Client: How does a small protein hold a surface that is greasy and aromatic in the middle but dotted with histidine, lysine, arginine and asparagine? That is the problem on this target, a reverse transcriptase zinc-binding domain-containing protein from Coluteocarpeae, possibly shown as a single domain. The binder has 89 residues.
Target sequence: MRGRLATRDRLLSWGLNVPVNCLLCNAIPESANHLLTECVFSSEIWSRLFHHQIFTLPTLIDEIVLWCYSISGNSKLNTISMLLVHATVYFLWKERNARLHSSVAKTTDAIIKEIHLLIRAKLFGLDRSLLNQTRLATSSSSSSALSQQDSFLSNWFAYFQV
Starting binder: MELMVKFILKEFFGVPDKDIDKVLEEVKKNSGIVKEIVEEKDKEKKEEIYEKIENPEFKELLEGIAKKNDLGEKGPFYILQFVYMFLRN

Predicted complex (target, then binder):
Amino acid sequence: MRGRLATRDRLLSWGLNVPVNCLLCNAIPESANHLLTECVFSSEIWSRLFHHQIFTLPTLIDEIVLWCYSISGNSKLNTISMLLVHATVYFLWKERNARLHSSVAKTTDAIIKEIHLLIRAKLFGLDRSLLNQTRLATSSSSSSALSQQDSFLSNWFAYFQV
Amino acid sequence: MELMVKFILKEFFGVPDKDIDKVLEEVKKNSGIVKEIVEEKDKEKKEEIYEKIENPEFKELLEGIAKKNDLGEKGPFYILQFVYMFLRN
Repeated sequence: MRGRLATRDRLLSWGLNVPVNCLLCNAIPESANHLLTECVFSSEIWSRLFHHQIFTLPTLIDEIVLWCYSISGNSKLNTISMLLVHATVYFLWKERNARLHSSVAKTTDAIIKEIHLLIRAKLFGLDRSLLNQTRLATSSSSSSALSQQDSFLSNWFAYFQV
Repeated sequence: MELMVKFILKEFFGVPDKDIDKVLEEVKKNSGIVKEIVEEKDKEKKEEIYEKIENPEFKELLEGIAKKNDLGEKGPFYILQFVYMFLRN
């Protein structure tokens, strides 16, 4: 019944002897770690977003959050990964709450597309900001030589595009 | 986890920096009430428990965040559950 999971803290928190199943997979009692990483629904999203062979995702949400800040020496890749991890947590939480109060449920494909669109928009803004800094620096020759190949969007397409 | 909560509040909920710490502080101050809200399944009972939160500025802040993010009338409860879930861990 409880495995101590479902009502232990939050859990003991449900006050009922009936487990509340994860709304994303409807098979396993909800916990933070299950909802965000262990669930077959969530796990598919993580593996598809971080499909590139250079990524080795940890299995616990706390570990994933810490991991994303230090994946590589490429600061743009680390920034993209950090944004992507946090966006994924946000969208999984948002979908879970939408299902709590609606019969309409998004597929993993739909959620991945929404995450991609949001992240690409943020990266476009970051690249635009980087370009503006280059212009203001007036030492244009060295900056302009690097900007196109070493952009947030170019790193996105290299490591995250499906 | 607290840093993740702050980042998501700022970047995806659009909460101004000045209000992020207030949200976290008020959830901590009202942790018992927030726990009851999160655990309650009946909407009407959730609303009754929510009214036990004494700080009207905090309620206005939650409602503003919910409106900005098009979360509907249950939006304050979703925000509380998000913060509570990750601050505990």

Consultant: Every structure and binding effect discussed here is a computed estimate, and only experiments could confirm it. In the starting model, the binder's first and last helices do most of the work. From the first, Met4, Phe7, Ile8, Phe12 and Phe13 cover target residues such as Val65, His86, Val89 and Tyr90, while Glu11 forms a salt bridge with the target's Lys122. From the last, Tyr78, Phe82, Met85 and Phe86 reach the target's His101, Trp93, Ala32 and Leu36. This design is the first incumbent.

Client: Tell me whether aspartate in place of Phe13, alanine in place of Lys74 and glutamate in place of Met85 affect binding.

Consultant: They seem to: predicted binding weakens greatly, and the incumbent stays. Phe13 rests on the target's Tyr90 and Met85 on its Ala32 and Leu35, while Lys74 only grazes His101. With all three mutations, the model finds no pose it can trust. A likely reason is that two of them put negative charge against greasy or aromatic surface.

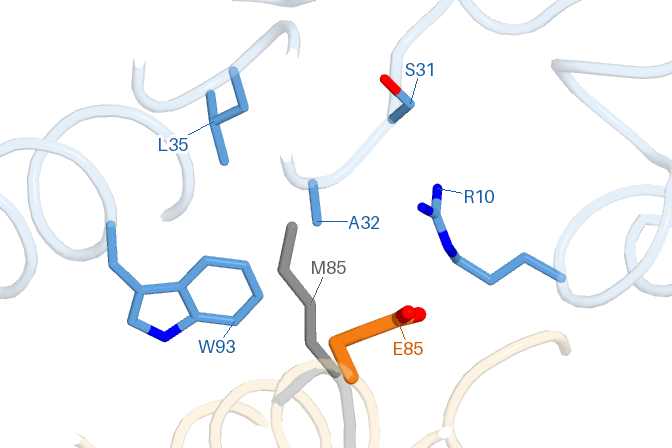
Glutamate in place of Met85, laid onto the earlier design's pose, near target residues Ala32, Leu35 and Trp93; the old side chain is gray, the new one orange and the target's residues blue. Dashes in these pictures mark polar contacts in a single prediction; the discussion ignores those that don't recur across predictions.

Client: Is the candidate with valine in place of Ile8, methionine in place of Phe12 and aspartate in place of Tyr78 predicted to strengthen or weaken binding?

Consultant: Predicted to strengthen it, so this candidate becomes the incumbent. Val8 keeps the target's His86 and Tyr90 but loses Val89. Met12 gives up His86 and keeps Ala87, Tyr90, Leu118 and Lys122. Asp78 retains Asn97 and the hydrogen bond to His101, and adds Trp93. Aspartate's negative charge may suit a histidine, though the three mutations can't be separated.

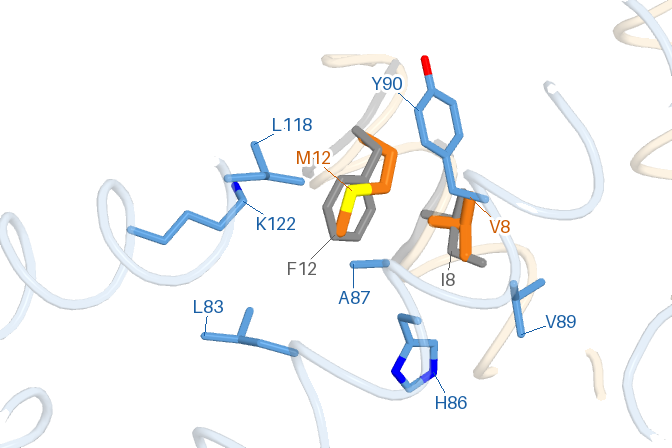
Methionine in place of Phe12 and valine in place of Ile8, near target residues His86, Ala87, Val89, Tyr90, Leu118 and Lys122.

Client: Would histidine in place of Met1 and aspartate in place of Phe7 make the binder better?

Consultant: Probably not; predicted binding looks far worse, and the incumbent stays. Met1 touches the target's Ile61 and Asp62, and Phe7 sits against Met82, Leu83 and His86. The changed pair leaves no dependable pose. Aspartate's charge is probably a poor match for Met82 and Leu83, but histidine's share is unknown.

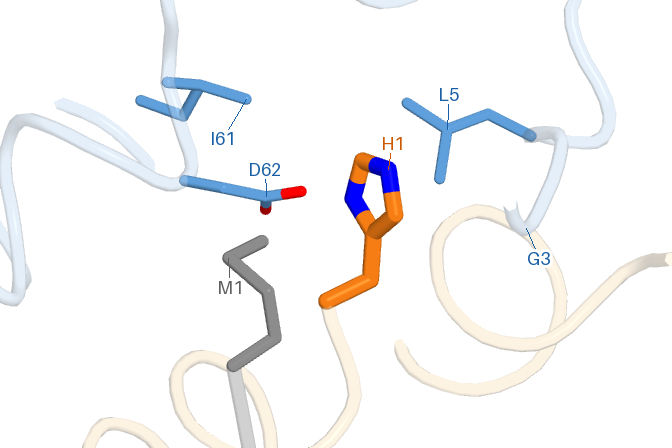
Histidine in place of Met1, near target residues Ile61 and Asp62.

Client: True or false: asparagine in place of Phe13, tyrosine in place of Asp78 and isoleucine in place of Phe86 would boost affinity.

Consultant: False; predicted affinity drops sharply, and the incumbent keeps its place. Phe13 now spans the target's Tyr90 and Trp93, Asp78 bonds to His101, and Phe86 covers Ala32 and Leu36. None of this can be placed reliably in the candidate. Tyr78 was acceptable in the starting design, so the polar asparagine against two aromatic residues is one plausible culprit.

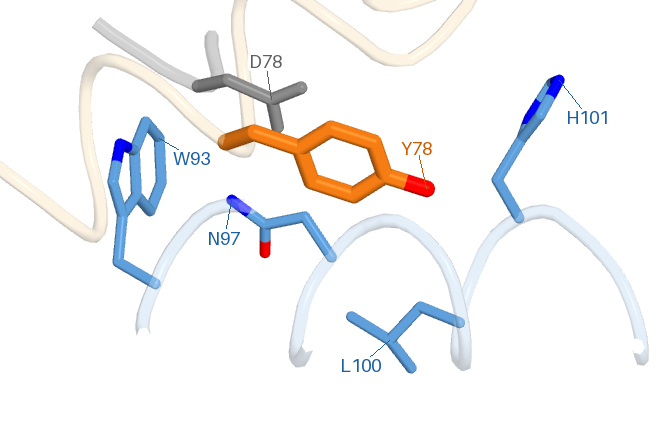
Tyrosine in place of Asp78, near target residues Trp93, Asn97, Leu100 and His101.

Client: Tell me whether tyrosine in place of Met4 together with arginine in place of Met12 affects binding.

Consultant: It seems to: the prediction is much weaker binding, so the incumbent is unchanged. Met4 lies on the target's Val65, His86 and Val89; Met12 lies on Ala87, Tyr90, Leu118 and Lys122. The model loses its grip on the pose once both change. Arginine beside the target's Lys122 probably brings like charges together.

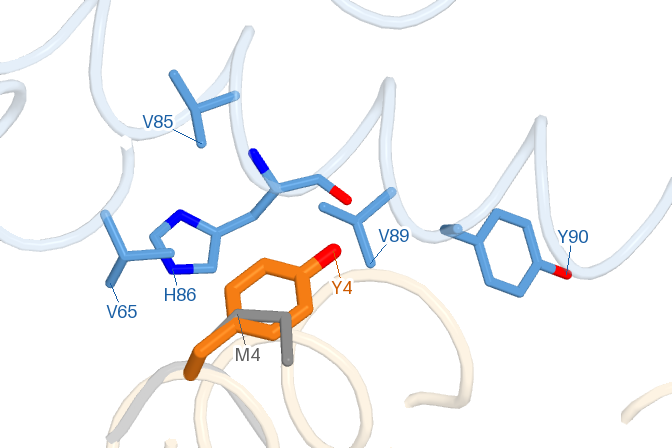
Tyrosine in place of Met4, laid onto the earlier design's pose, near target residues Val65, His86, Val89 and Tyr90.

Client: Is the candidate with arginine in place of Met1, valine in place of Met4 and tyrosine in place of Met12 predicted to strengthen or weaken binding?

Consultant: Neither; predicted binding stays about the same, and the incumbent remains. Arg1 loses Ile61 and only grazes the target's Asp62, and Val4 loses Val65. In return, Tyr12 regains His86, and its side chain hydrogen-bonds to the backbone of the target's Leu83. The gains and losses may simply offset each other.

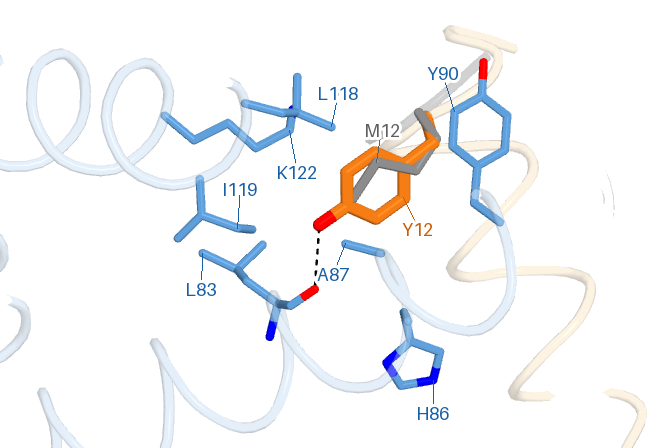
Tyrosine in place of Met12, near target residues Leu83, His86, Ala87, Tyr90, Leu118 and Lys122.

Client: Would glutamate in place of Lys41, leucine in place of Asp78 and asparagine in place of Phe86 make the binder better?

Consultant: Probably not; it looks far worse in the prediction, and the incumbent stays. The pose shifts. Leu78 keeps the target's Trp93 and Asn97 but loses His101, as leucine's side chain cannot hydrogen-bond. Asn86 holds nothing steadily where Phe86 covered Ala32 and Leu36. Lys41's faint touch on Val20 also goes. Losing two anchors at once may explain the fall.

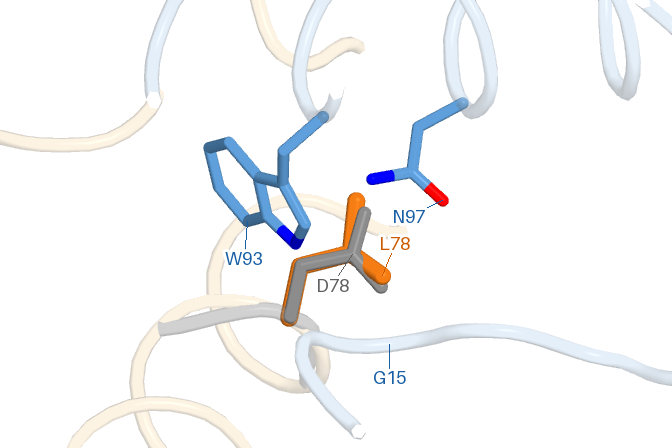
Leucine in place of Asp78, with the old binder laid onto the new pose, near target residues Gly15, Trp93 and Asn97.

Client: True or false: leucine in place of Val8, leucine in place of Phe13 and asparagine in place of Asp78 would boost affinity.

Consultant: False; affinity is predicted to go down by a wide margin, and the incumbent holds. Val8 touches the target's His86 and Tyr90, Phe13 touches Tyr90 and Trp93, and Asp78 bonds to His101. No trustworthy pose survives to show which contact fails. Asparagine resembles aspartate but lacks its charge, which may matter beside His101.

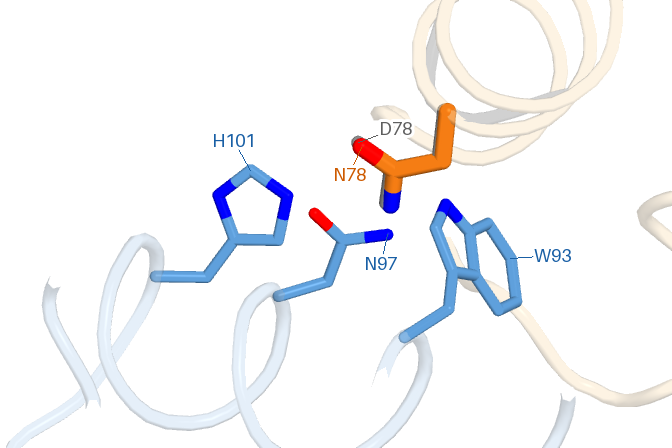
Asparagine in place of Asp78, laid onto the earlier design's pose, near target residues Trp93, Asn97 and His101.

Client: Tell me whether tryptophan in place of Phe7 and tyrosine in place of Phe13 affect binding.

Consultant: They don't appear to; the prediction is level, and the incumbent stays. Trp7 keeps the target's Met82 and His86 but loses Leu83. Tyr13 keeps Tyr90 and loses Trp93. Nearby, the binder's Gln81 swaps a hydrogen bond to Trp93 for one to Arg96. Both positions remain aromatic, which probably preserves most of the fit.

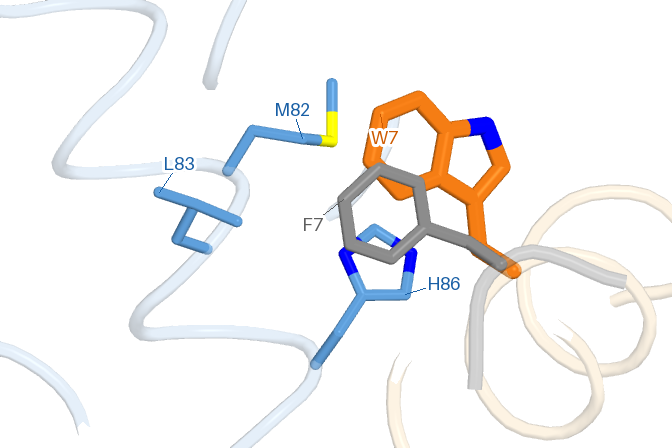
Tryptophan in place of Phe7, near target residues Met82, Leu83 and His86.

Client: Is the candidate with phenylalanine in place of Met12 and phenylalanine in place of Asp78 predicted to strengthen or weaken binding?

Consultant: Predicted to weaken it severely, so the incumbent is kept. Phe12 holds everything Met12 held on the target and adds His86. Phe78 still touches Asn97 and His101 but loses Trp93 and the hydrogen bond to His101, and the pose shifts. Since Phe12 also served in the starting design, suspicion falls on Phe78, whose side chain has no polar group to offer the histidine.

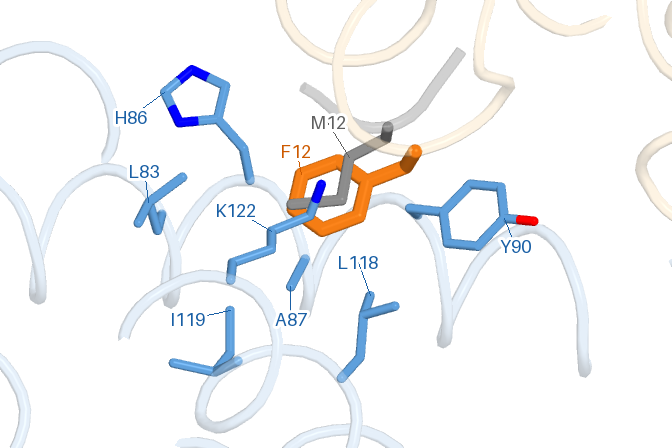
Phenylalanine in place of Met12, near target residues Leu83, His86, Ala87, Tyr90, Leu118 and Lys122.

Client: Would leucine in place of Met4 and tryptophan in place of Asp78 make the binder better?

Consultant: Probably not; it looks worse in the prediction, and the incumbent stays. Leu4 keeps the target's Val65 and Val89 but loses His86. Trp78 stays on Trp93 and His101, yet drops Asn97 and the hydrogen bond to His101. Gln81 gains a bond to Asn97, apparently too little to compensate. Greasy contact alone may not replace aspartate's polar one.

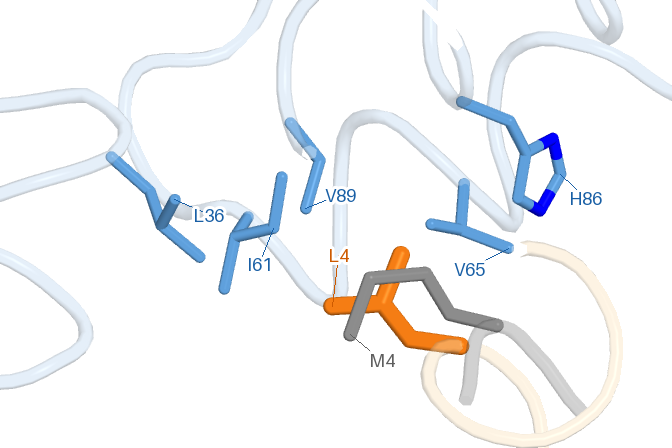
Leucine in place of Met4, near target residues Leu36, Ile61, Val65, His86 and Val89.

Client: True or false: tyrosine in place of Lys74 and isoleucine in place of Met85 would boost affinity.

Consultant: True, affinity is predicted to go up, and this candidate becomes the incumbent. Tyr74 stays on the target's His101, where an aromatic ring may be a better partner than lysine. Ile85 leaves Glu30, Ala32 and Leu35 for Trp14. The pose shifts too: the binder's Asn69 now hydrogen-bonds to Tyr90 and its Leu71 reaches Trp93, while Met1 loses Ile61 and Phe86 loses Ala32. Credit can't be divided between the two mutations.

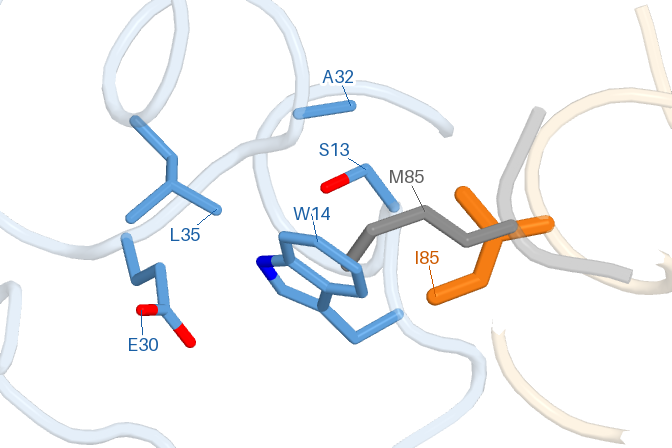
Isoleucine in place of Met85, near target residues Trp14, Glu30, Ala32 and Leu35.

Client: Tell me whether glutamine in place of Val8 and tyrosine in place of Met12 affect binding.

Consultant: They seem to: predicted binding weakens, and the incumbent stays. Gln8 makes a side-chain hydrogen bond to the backbone of the target's His86 but loses Tyr90. Tyr12 bonds to the backbone of Leu83 and adds Leu118. The pose shifts, costing Gln81 its bond to Asn97 and Ile85 its contact with Trp14. Glutamine is perhaps too polar for this largely greasy patch.

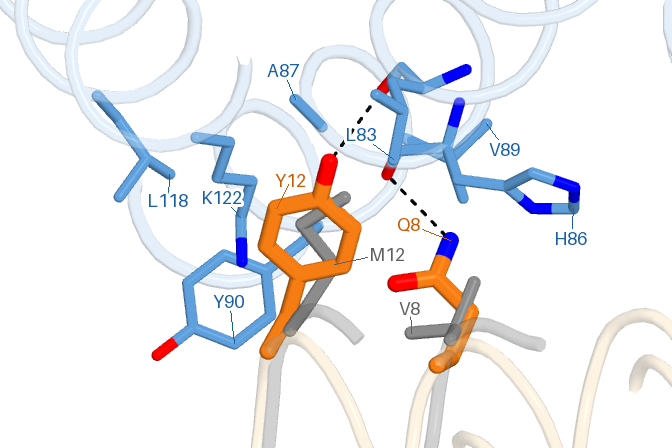
Tyrosine in place of Met12 and glutamine in place of Val8, near target residues Leu83, His86, Tyr90, Leu118 and Lys122.

Client: Is the candidate with isoleucine in place of Val8, glutamine in place of Glu11 and lysine in place of Glu39 predicted to strengthen or weaken binding?

Consultant: Neither; the prediction barely moves, and the incumbent remains. Ile8 regains the target's Val89. Gln11 gives up the salt bridge with Lys122 but still hydrogen-bonds to it through both side chain and backbone, which may cover the loss. Lys39 moves from Leu16 to Gly15.

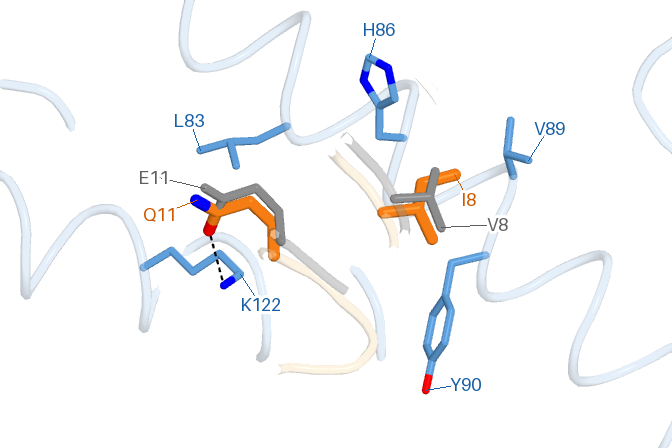
Isoleucine in place of Val8 and glutamine in place of Glu11, near target residues Leu83, His86, Val89, Tyr90 and Lys122.

Client: Would tyrosine in place of Phe7 and tryptophan in place of Phe86 make the binder better?

Consultant: Probably not; it looks unchanged in the prediction, so the incumbent stays. Tyr7 keeps the target's Met82, Leu83 and His86. Trp86 keeps Leu36 and, being larger, adds Ala32 and Ile61. Elsewhere, Met12 loses Lys122 and Gln81 loses its bond to Asn97, which may cancel that gain.

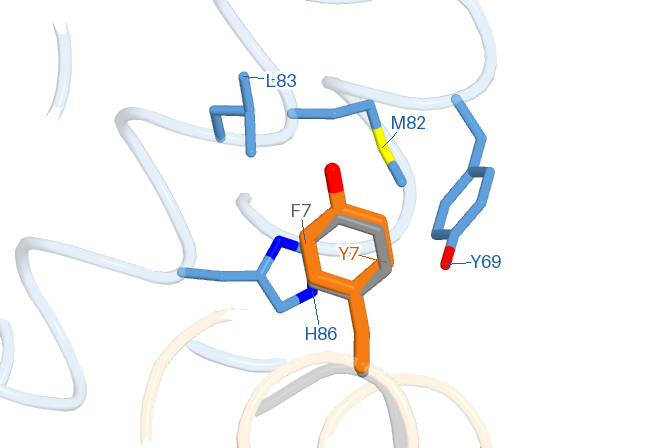
Tyrosine in place of Phe7, near target residues Tyr69, Met82, Leu83 and His86.

Client: True or false: valine in place of Met4 and tryptophan in place of Asn69 would boost affinity.

Consultant: False; predicted affinity falls a long way, and the incumbent stays. Val4 swaps the target's Val65 and His86 for Ile61 alone. Trp69 has no steady contact, so Asn69's hydrogen bond to Tyr90 is gone, and the pose shifts. Val4 was tolerated in an earlier candidate, so the far bulkier tryptophan may be the larger problem.

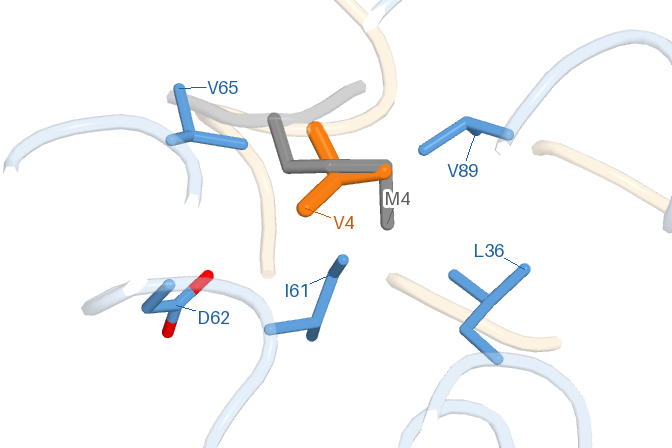
Valine in place of Met4, with the old binder laid onto the new pose, near target residues Leu36, Ile61, Asp62, Val65 and Val89.

Client: Tell me whether glutamate in place of Gln81 and glutamine in place of Asn89 affect binding.

Consultant: They seem to: binding is predicted to weaken drastically, and the incumbent is retained. Glu81 keeps a hydrogen bond to the target's Asn97 but loses the one to Trp93, along with its contact with Trp14. Gln89 merely grazes Ala32, where Asn89 held nothing. The pose shifts, and Met4 loses His86. Glutamate's added charge may be unwelcome here, but these contacts don't fully explain so large a drop.

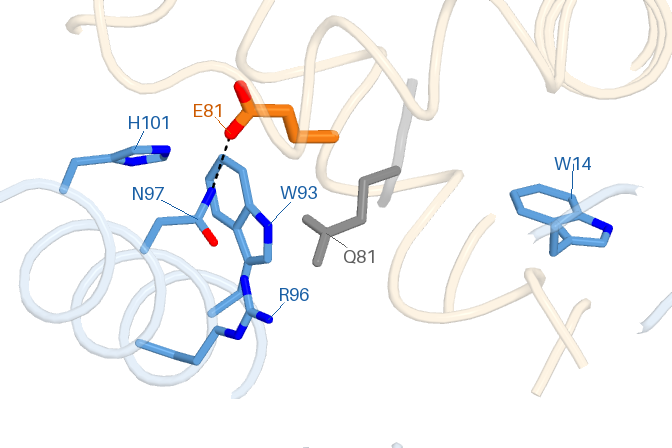
Glutamate in place of Gln81, near target residues Trp14, Trp93, Arg96, Asn97 and His101.

Client: Is the candidate with threonine in place of Phe7 and methionine in place of Phe13 predicted to strengthen or weaken binding?

Consultant: Predicted to strengthen it, and the candidate becomes the incumbent. Thr7 gives up the target's Met82 and Leu83, keeps His86 and gains a hydrogen bond to Tyr69. Met13 still covers Tyr90 and Trp93. Met1 regains Ile61 and Phe86 regains Ala32, though Gln81 loses its bonds to Trp93 and Asn97. Threonine's small polar side chain may suit Tyr69, but the pair is untested apart.

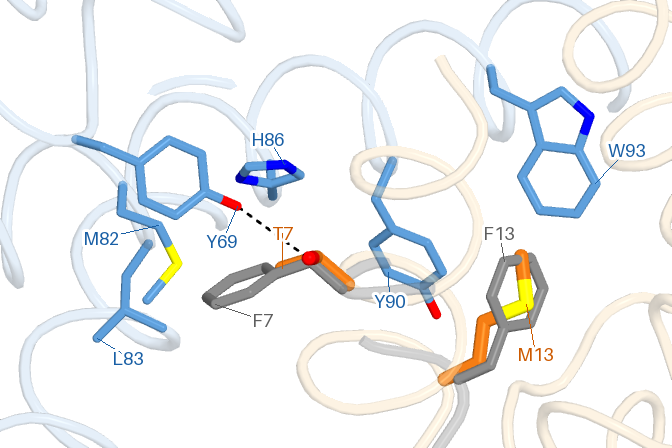
Threonine in place of Phe7 and methionine in place of Phe13, near target residues Tyr69, Met82, Leu83, His86, Tyr90 and Trp93.

Client: Which design stands as the best overall?

Consultant: That latest one. It carries Thr7, Val8, Met12, Met13, Tyr74, Asp78 and Ile85, and it is predicted to bind far better than the starting design.
Final binder: MELMVKTVLKEMMGVPDKDIDKVLEEVKKNSGIVKEIVEEKDKEKKEEIYEKIENPEFKELLEGIAKKNDLGEYGPFDILQFVYIFLRN

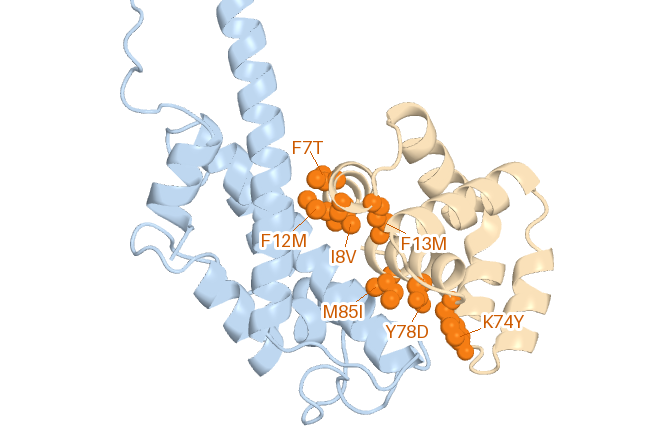
The whole final complex, with the target in pale blue, the binder in pale orange and the side chains that differ from the start as orange spheres.

Client: So what does this target want from a binder?

Consultant: Mutations always came in groups, so these are leanings, not proofs. The predictions favor a first helix with a mostly greasy face. Position 4 does best as methionine, over the target's Val65 and Val89. Position 8 favors valine or isoleucine on His86 and Tyr90; the candidates with leucine or glutamine there fell. Position 12 favors methionine, with tyrosine giving mixed results and arginine a poor one. Position 13 needs a side chain that can cover Tyr90 and Trp93: methionine, phenylalanine and tyrosine all hold up, while candidates with aspartate, asparagine or leucine collapse. Position 7 is more forgiving, accepting aromatics or threonine, but aspartate appears only in a failure.

On the last helix, position 78 favors aspartate, bonded to the target's His101. Every candidate that replaces it loses ground, always alongside other mutations. Tyrosine at 74 also suits His101. Position 86 favors a large aromatic over Ala32 and Leu36; isoleucine and asparagine appear only in failures. Between the helices, Asn69 is worth keeping for its hydrogen bond to Tyr90.

What to avoid, on these predictions, is negative charge against the greasy patches, positive charge beside Lys122, and greasy replacements for the aspartate that meets His101.